# Shaping an antibody against a PH domain-containing protein

The surface this binder covers is mostly helical, with adjoining loops, and mixes hydrophobic side chains with charged ones. It belongs to the target, a PH domain-containing protein from Nostocales, whose sequence here may represent just one domain. The binder is an antibody Fv, made of heavy and light variable domains.

Target sequence: MVNEQHHFTSPEQQETEVWIDLMRERLKYLPNKLLAAEIEHYLKTIEENLHNQSLIDNCLYNIQILRLKSQQQPWIKLN

Starting design: VH: QVQLVQSGAEVKKPGSSVKVSCKASGGTLSDDQISWVRQAPGQGLEYLGYILPDYGDINYNEKFKGRVTITADKSTSTAYMELSSLRSEDTAVYYCARLGLSLGRRPSIKYVWGQGTMVTVSS VL: DVVMTQSPLSLPVTLGQPASISCRSSQSLLDSNGKEYLNWFQQRPGQSPRRLIYKVSYRDSGVPDRFSGSGSGTDFTLKISRVEAEDVGVYYCMQSSGEPHTFGQGTKLEIK

Structure prediction before any mutation:
């Protein structure tokens, strides 16, 4: 059974959860699926550690770096 | 504090086209979604489409298929919506709305509407 | 397209009394991740819309806590616990779980 405490997180934590959901939707447009999986790993880490701001900051930093890599070059699938 | 400023009102003849701009200013946002919504006089809101400028992905409401073109210029933080083959029923206020995802010190979501652009289509 | 149906379409309310607006979707708004993107917007007379509620029940920044959203699946509700004069306007639900995004018809809230 899901614990009711997970449904009543702080407003800031709730906003972060929705932010993660929206980022996941946008990852579907990223052609480089290995890069998308790396970003998803950090999104999951944030989602599981909403109380740990230091860990969140580290994850956001890494996500930003990975996103900049994806924006500098279009990723081409190899068949 | 992101603000969206739209281009001014337009009066158009049937069969012509209109291009409305939507410029974002104030603050830094990433992974923007820019949506376009219209409202005919005395009527409700109607979705036209959206663009994800960082990815170039565009979604159109099929009701307007072939008549709506949505674009964005990231260097000027400006989105555009062009509606062609105008008819009198296209008379409406056209809004842009921006859903921005911030990566700052704390993830945040900003949903902001432009002031609206009145487009009047009359003979 | 997902059809969003609001009721009532006109809602006269006495100041200080509660108000409730229903929004019903023609199909479930649960996406493949189990999330529901049901939004509520307020449009005051002569103004652009403003988002009040997103993801069913989350208040947007700066929205007073007298506004609350609830519901799931196909049945959603916006409640105002105590209506104030500045609450006059038209309220729209909107789903962004599927494409195209679709709005309800709007509910005009007026002070009696």
């Amino acid at each position: 059974m899901v614990n009711e405490q997970h449904h009543f997180t702080s407003p800031e934590q709730q906003e972060t959860e929705v932010w993660i959901d929206l980022m996941r939707e946008r990852l579907k447009y990223l052609p480089n699926k290995l890069l998308a999986a790396e970003i998803e790993h950090y999104l999951k880490t944030i989602e599981e550690n909403l109380h740990n701001q230091s860990l969140i900051d580290n994850c956001l930093y890494n996500i930003q770096i990975l996103r900049l890599k994806s924006q500098q070059q279009p990723w081409i699938k190899l068949n | 504090q992101v603000q969206l400023v739209q281009s001014g009102a337009e009066v158009k003849k049937p069969g012509s086209s209109v291009k409305v701009s939507c410029k974002a200013s104030g603050g830094t946002l990433s992974d923007d979604q820019i949506s376009w919504v219209r409202q005919a006089p005395g009527q409700g809101l109607e979705y036209l489409g959206y663009i994800l400028p960082d990815y170039g992905d565009i979604n159109y409401n099929e009701k307007f298929k072939g008549r709506v073109t949505i674009t964005a210029d990231k260097s000027t933080s400006t989105a555009y919506m062009e509606l062609s083959s105008l008819r009198s029923e296209d008379t409406a206020v056209y809004y842009c709305a921006r859903l921005g995802l911030s990566l700052g010190r704390r993830p945040s979501i900003k949903y902001v509407w432009g002031q609206g652009t009145m487009v009047t289509v009359s003979s | 397209d997902v059809v969003m149906t609001q009721s009532p379409l006109s809602l006269p309310v006495t100041l200080g009394q509660p108000a409730s607006i229903s929004c019903r979707s023609s199909q479930s708004l649960l996406d493949s991740n189990g999330k529901e993107y049901l939004n509520w917007f307020q449009q005051r007379p002569g103004q652009s819309p403003r988002r009040l509620i997103y993801k069913v029940s989350y208040r947007d920044s700066g929205v007073p806590d007298r506004f609350s959203g609830s519901g799931s699946g196909t049945d959603f509700t916006l409640k105002i616990s105590r209506v104030e004069a500045e609450d006059v306007g038209v309220y729209y639900c909107m789903q962004s779980s599927g494409e195209p995004h679709t709005f309800g018809q709007g509910t005009k809230l007026e002070i009696k």

Nothing here has been measured in a laboratory: all structures and effects on binding are computed. Residues are numbered sequentially along each chain, not by an antibody numbering scheme. Each round makes substitutions in the reference, the best design so far, and is judged against it.

## Round 1

What does heavy L99G do in CDR-H3, the heavy chain's third binding loop?

Prediction: The modelled interaction gets weaker, and the starting design remains the reference. Glycine removes a hydrophobic side chain and frees the backbone. Neither design can be placed reliably on the target, however, so contacts cannot explain the loss.

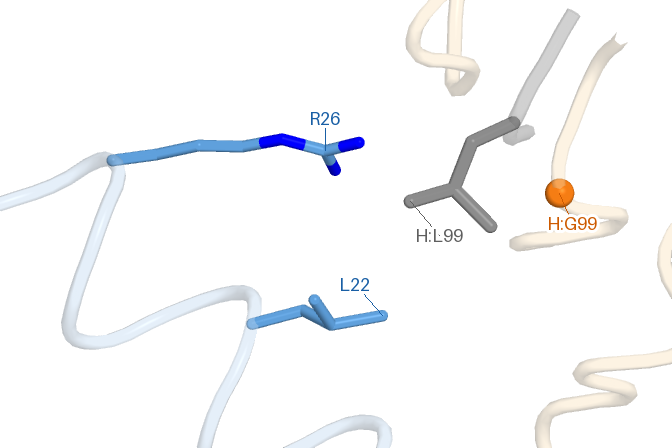
Heavy L99G near target Leu22 and Arg26, with the old side chain gray, the new one orange and target residues blue. Only one of the repeated predictions is pictured each time, with dashes for its possible hydrogen bonds; the text counts only contacts that most of the models share.

## Round 2

How do two tyrosines fare, heavy D32Y in CDR-H1 and heavy P107Y in CDR-H3?

Prediction: The pair scores below the reference and is dropped. Large aromatic rings replace a negative charge and a backbone-restraining proline. With the binding geometry uncertain, neither substitution can be singled out.

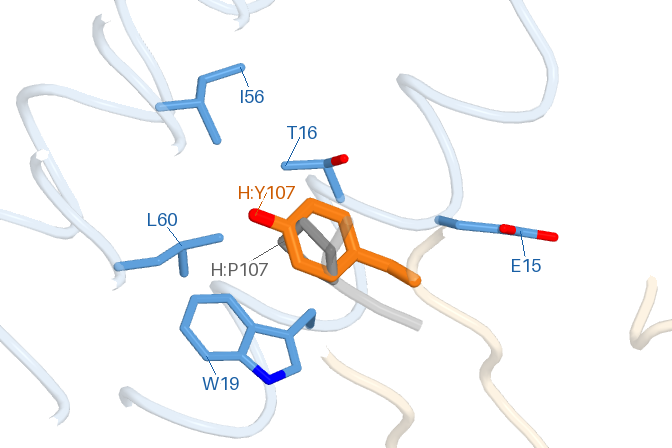
Heavy P107Y with target Glu15, Thr16, Trp19, Ile56 and Leu60.

## Round 3

What happens with heavy P107E alone?

Prediction: Predicted affinity is about the same, so proline stays. Glutamate brings charge and flexibility to CDR-H3, but the antibody still has no dependable placement.

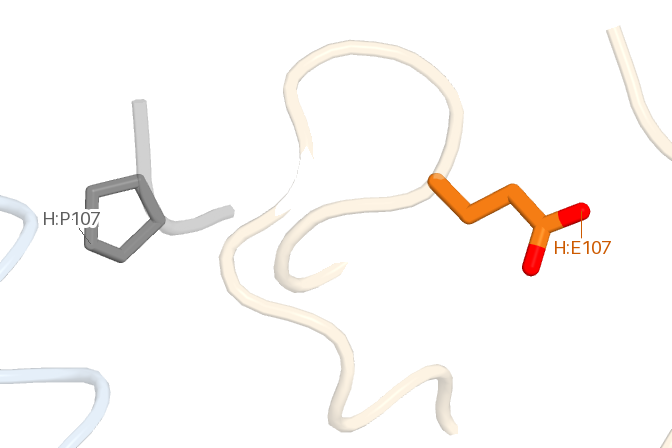
Heavy P107E, with the old binder laid onto the new pose.

## Round 4

What follows from light Y58R in CDR-L2 and light H101Y in CDR-L3?

Prediction: Predicted affinity is lower, and neither is kept. One loop trades an aromatic ring for a positive charge, while the other gains a larger ring. The complex is too uncertain to supply a reason.

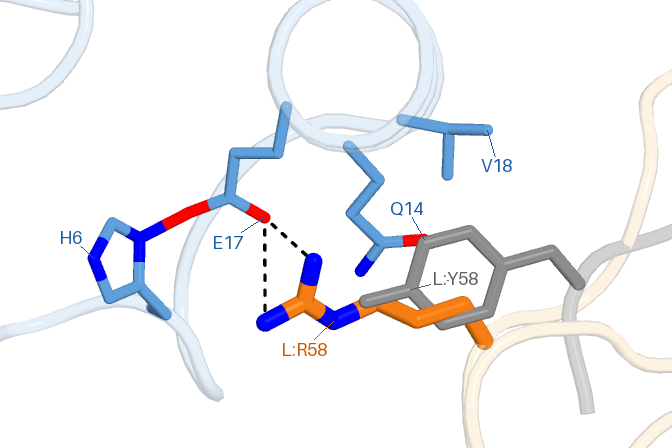
Light Y58R with target His6, Gln14, Glu17 and Val18.

## Round 5

How does the design respond to heavy Q33Y in CDR-H1 and heavy S108K in CDR-H3?

Prediction: It scores about level with the reference, which stands. Adding an aromatic ring and a long, positive side chain leaves the antibody's position unresolved.

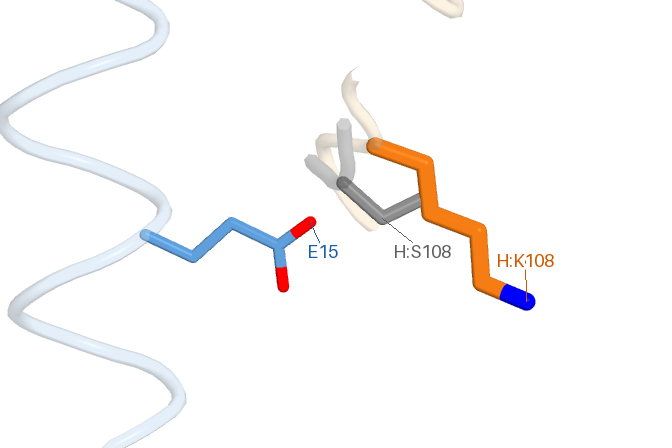
Heavy S108K with target Glu15.

## Round 6

What comes of combining heavy Y55M and L101D with light K35N and Y58Q?

Prediction: The modelled interaction is about as strong as before, and the set is not carried forward. This variant does settle into a defined position. In CDR-H3, heavy Asp101 hydrogen-bonds to target Trp19, and its negative charge pairs with target Arg26 and Arg67.

Heavy Met55 in CDR-H2 rests against target Pro74, light Asn35 in CDR-L1 hydrogen-bonds to target Glu25 and Tyr29, and light Gln58 finds no lasting partner. Plausible contacts alone do not guarantee higher predicted affinity.

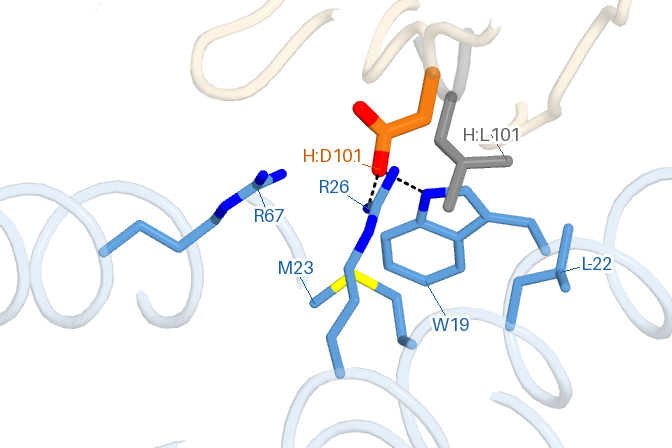
Heavy L101D with target Trp19, Leu22, Met23, Arg26 and Arg67.

## Round 7

What is the effect of heavy I109Q in CDR-H3?

Prediction: The variant scores below the reference, so isoleucine is retained. A polar amide may serve less well here than a branched hydrocarbon, although neither design offers trustworthy contacts to confirm it.

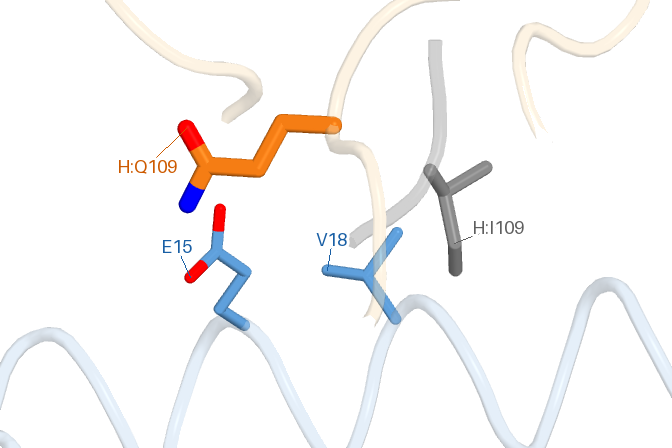
Heavy I109Q near target Glu15 and Val18, with the old binder laid onto the new pose.

## Round 8

What do heavy D31G in CDR-H1 and heavy P107L do together?

Prediction: They weaken the modelled interaction and are discarded. Both could loosen their loops, and the first also removes a charge, but without a reliable complex the cause stays open.

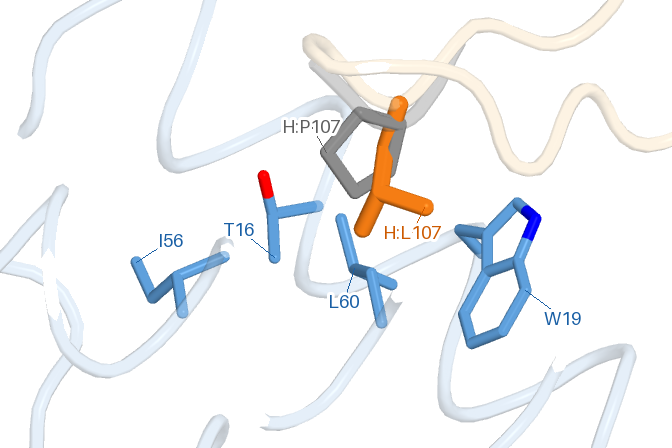
Heavy P107L with target Thr16, Trp19, Ile56 and Leu60.

## Round 9

What happens when heavy L99E, L103F and K110R in CDR-H3 accompany light K35Y?

Prediction: Predicted affinity is far higher, and this design becomes the reference. The antibody now has a well-defined position. Heavy Phe103 lies against target Trp19, Met23, Leu60, Ile63, Gln64 and Arg67, a largely hydrophobic patch suited to a broad aromatic ring. Heavy Glu99 touches target Leu22 and forms a salt bridge with target Arg26.

Light Tyr35 leans on target Asp21 and hydrogen-bonds to it, while heavy Arg110 makes no consistent contact. Ring burial and charge pairing are plausible contributors, but the gain belongs to all four substitutions as a set.

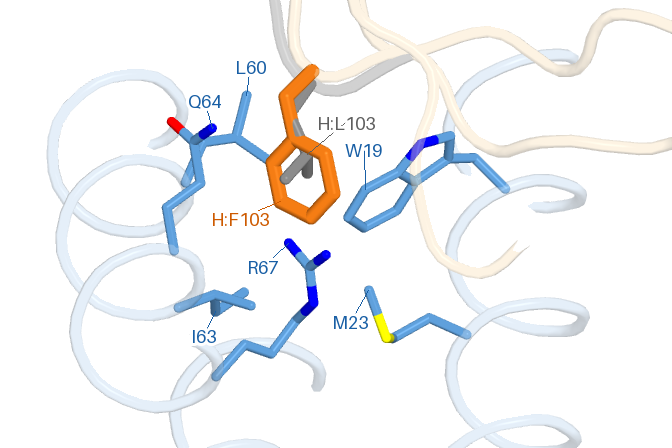
Heavy L103F with target Trp19, Met23, Leu60, Ile63, Gln64 and Arg67.

## Round 10

How does heavy D32Y fare alongside heavy R98K in CDR-H3?

Prediction: The modelled interaction gets much weaker, and both are rejected. In the reference, heavy Asp32 sits against target Trp75 and heavy Arg98 grazes target Ile76; the variant loses its reliable placement altogether. Tyrosine may be too bulky at heavy position 32, which would fit round 2, but it is paired with another substitution both times.

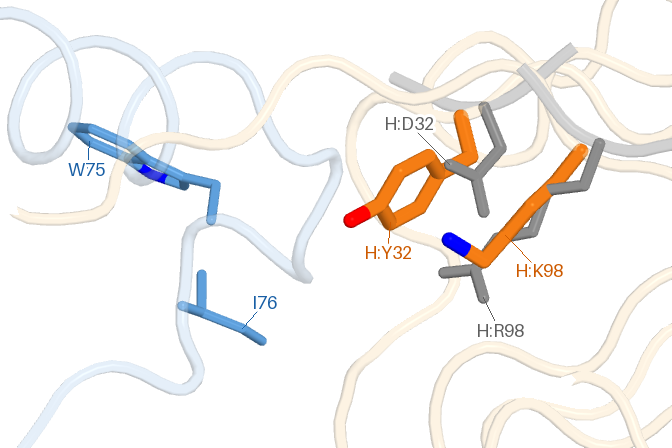
Heavy D32Y and R98K with target Trp75 and Ile76.

## Round 11

What does light G34R do in CDR-L1?

Prediction: It scores above the reference and is carried forward. Neither glycine nor arginine holds a contact with the target, so the effect appears indirect. Elsewhere, heavy Leu29 gains contact with target Gln64 and Pro74, and heavy Lys74 hydrogen-bonds to the backbone of target Gln73.

A close approach between light Asp31 and target Glu25 also disappears. Arginine may adjust the loop in a way that eases repulsion between these negative charges.

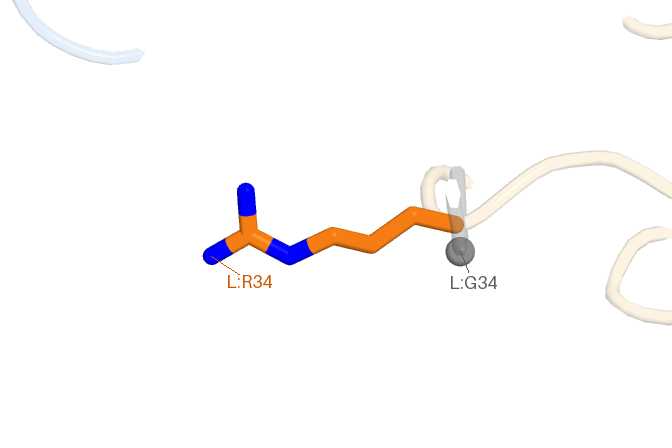
Light G34R, with no target residue near enough to draw.

## Round 12

What results from heavy G26I, G27S and L52T together with light Y58H?

Prediction: Predicted affinity hardly moves, and the reference is unchanged. In CDR-H1, the glycines' faint contacts with target Ile76, Lys77 and Leu78 vanish. In CDR-H2, the smaller heavy Thr52 loses leucine's packing against target Arg26 and Tyr29. Light His58, also a ring, preserves tyrosine's contacts with target Gln14 and Val18.

Heavy Leu29 also leaves target Pro74, and heavy Ser77 loses its hydrogen bond to the backbone of target Trp75. These contacts may be dispensable, or their loss may be offset in some unseen way.

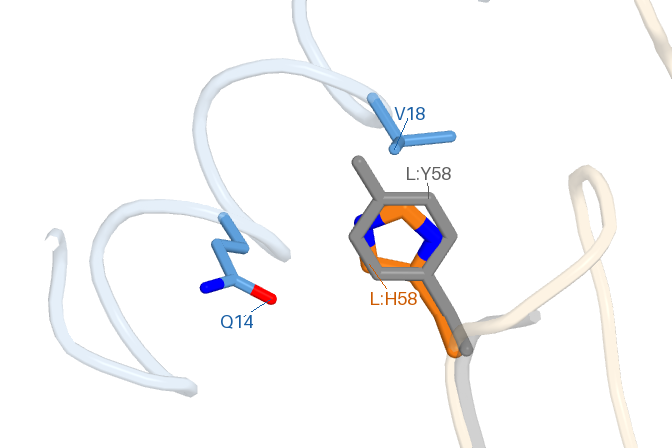
Light Y58H with target Gln14 and Val18.

## Round 13

How do heavy L29H in CDR-H1 and heavy D57K in CDR-H2 affect the design?

Prediction: The modelled interaction gets stronger, making this the new reference. Heavy His29 keeps leucine's contacts with target Gln64 and Leu78, gives up target Pro74, and both touches and hydrogen-bonds to target Arg67. Heavy Lys57 lies against target Tyr29, as aspartate does.

Nearby, the backbone of heavy Ser30 gains a hydrogen bond to target Arg67, and heavy Asp31 gains a salt bridge with target Arg26. Histidine's polar ring may help organize this network, though its effect cannot be separated from the lysine's.

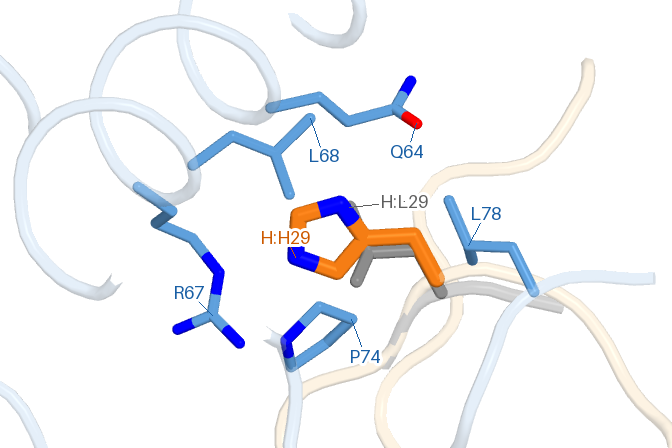
Heavy L29H with target Gln64, Arg67, Leu68, Pro74 and Leu78.

## Round 14

What changes with heavy P107N?

Prediction: Predicted affinity is far lower, so proline remains. It nestles against target Thr16, Trp19, Ile56 and Leu60; asparagine adds a hydrogen bond to target Thr16 but loses target Ile56. Although heavy Glu99 gains contact with target Leu22, heavy His29 parts from target Gln64 and Leu78, and heavy Ser30 loses its bond to target Arg67.

Proline's rigid, nonpolar ring probably supports this particular fit. That would also allow for the neutral result of heavy P107E, made in a design with no defined fit to disturb.

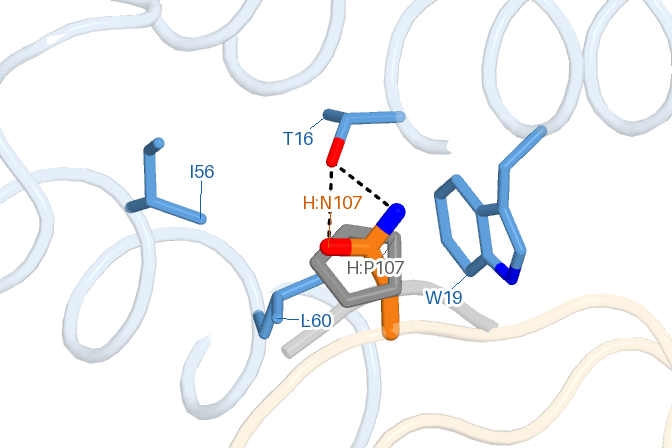
Heavy P107N with target Thr16, Trp19, Ile56 and Leu60.

## Round 15

What does the neighbouring substitution, heavy S108H, do?

Prediction: It scores roughly even with the reference and is not adopted. Serine and histidine both merely brush target Glu15 and Trp19, suggesting that this side chain contributes little. Heavy Pro107 loses contact with target Ile56 here, so that loss alone is unlikely to explain round 14.

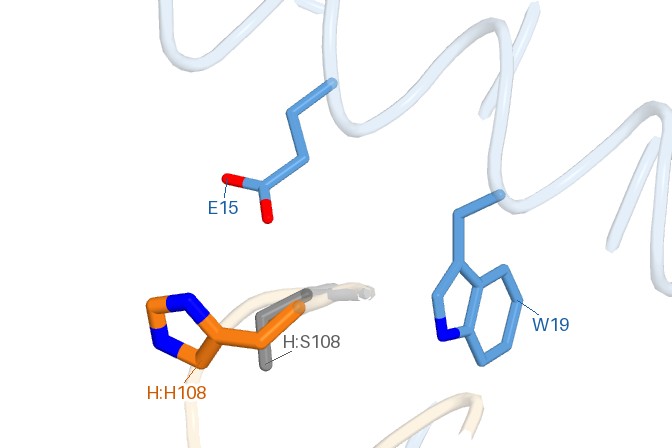
Heavy S108H with target Glu15 and Trp19.

## Round 16

What is the combined effect of heavy P53Y and P107I with light Y37R and Y54H?

Prediction: The design scores far below the reference and is set aside. Heavy Tyr53 in CDR-H2 only skims target Trp75, where proline fits closely, and light His54 in the framework keeps little of tyrosine's contact with target Val18. Heavy Ile107 retains target Thr16, Trp19 and Leu60 but misses Ile56. In CDR-L1, light Arg37 exchanges tyrosine's contact with target Leu22 for a salt bridge to target Glu25.

The antibody shifts: heavy Phe103 gains target Leu60, but heavy Val2 loses target Ile76, and heavy Ala24 loses target Trp75 and Ile76. Lost packing seems to outweigh the new contacts, though no single substitution can be blamed.

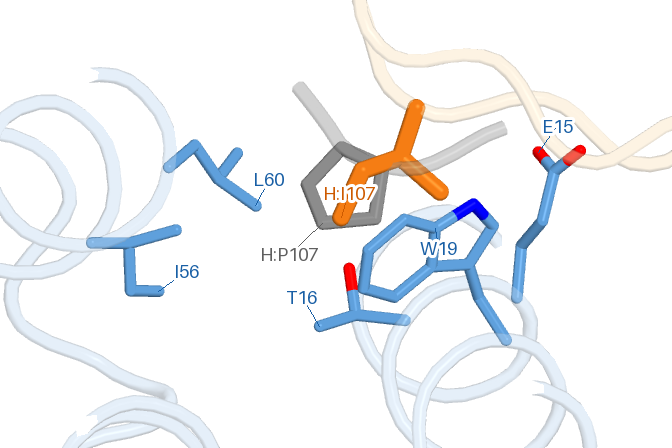
Heavy P107I with target Glu15, Thr16, Trp19, Ile56 and Leu60.

## The resulting design

The best design overall comes from round 13 and scores far above the start, with a confidently modelled interface. It carries heavy L29H, D57K, L99E, L103F and K110R, plus light G34R and K35Y.

Final design: VH: QVQLVQSGAEVKKPGSSVKVSCKASGGTHSDDQISWVRQAPGQGLEYLGYILPDYGKINYNEKFKGRVTITADKSTSTAYMELSSLRSEDTAVYYCAREGLSFGRRPSIRYVWGQGTMVTVSS VL: DVVMTQSPLSLPVTLGQPASISCRSSQSLLDSNRYEYLNWFQQRPGQSPRRLIYKVSYRDSGVPDRFSGSGSGTDFTLKISRVEAEDVGVYYCMQSSGEPHTFGQGTKLEIK

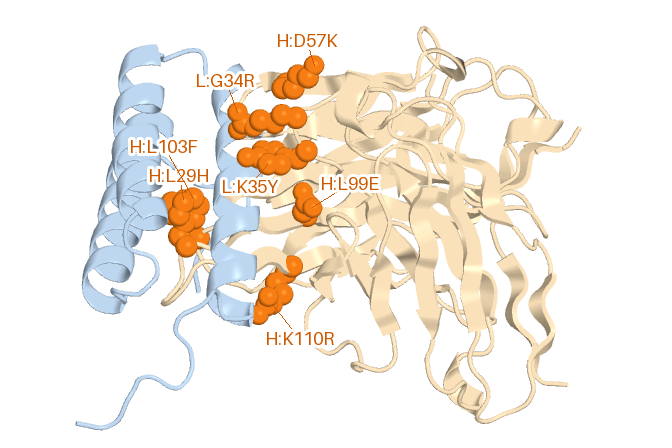
The whole final complex, with the target pale blue, the binder pale orange and side chains that differ from the start as orange spheres.

## What this target wants from a binder

The predictions favor a hydrophobic CDR-H3 gathered around target Trp19: aromatic heavy Phe103, aliphatic heavy Leu101 and Ile109, and rigid heavy Pro107. Single substitutions support keeping the proline and isoleucine, whereas the phenylalanine's case rests on its contacts and a shared gain.

Around this core, they favor complementary polar groups. Acidic heavy Asp31 and Glu99 pair with target Arg26, while heavy Asp31, Asp54 and the hydrogen-bonding His29 engage target Arg67. In the final complex, basic heavy Arg110 and light Lys55 meet target Glu15 and Asp21, respectively. Light Arg34 appears to help indirectly.

At the edges, the favored design sets light Tyr35, Tyr37, Tyr54 and Tyr58 along the target helix from Gln14 to Leu22. Compact heavy Ala24, Asp32 and Pro53 fit against target Trp75.

The predictions argue against replacing heavy Pro107 once the interface is established and, less certainly, against adding bulky rings beside target Trp75 or placing an acid near target Glu25. They favor preserving close packing and loop shape over trading them for an extra hydrogen bond or salt bridge.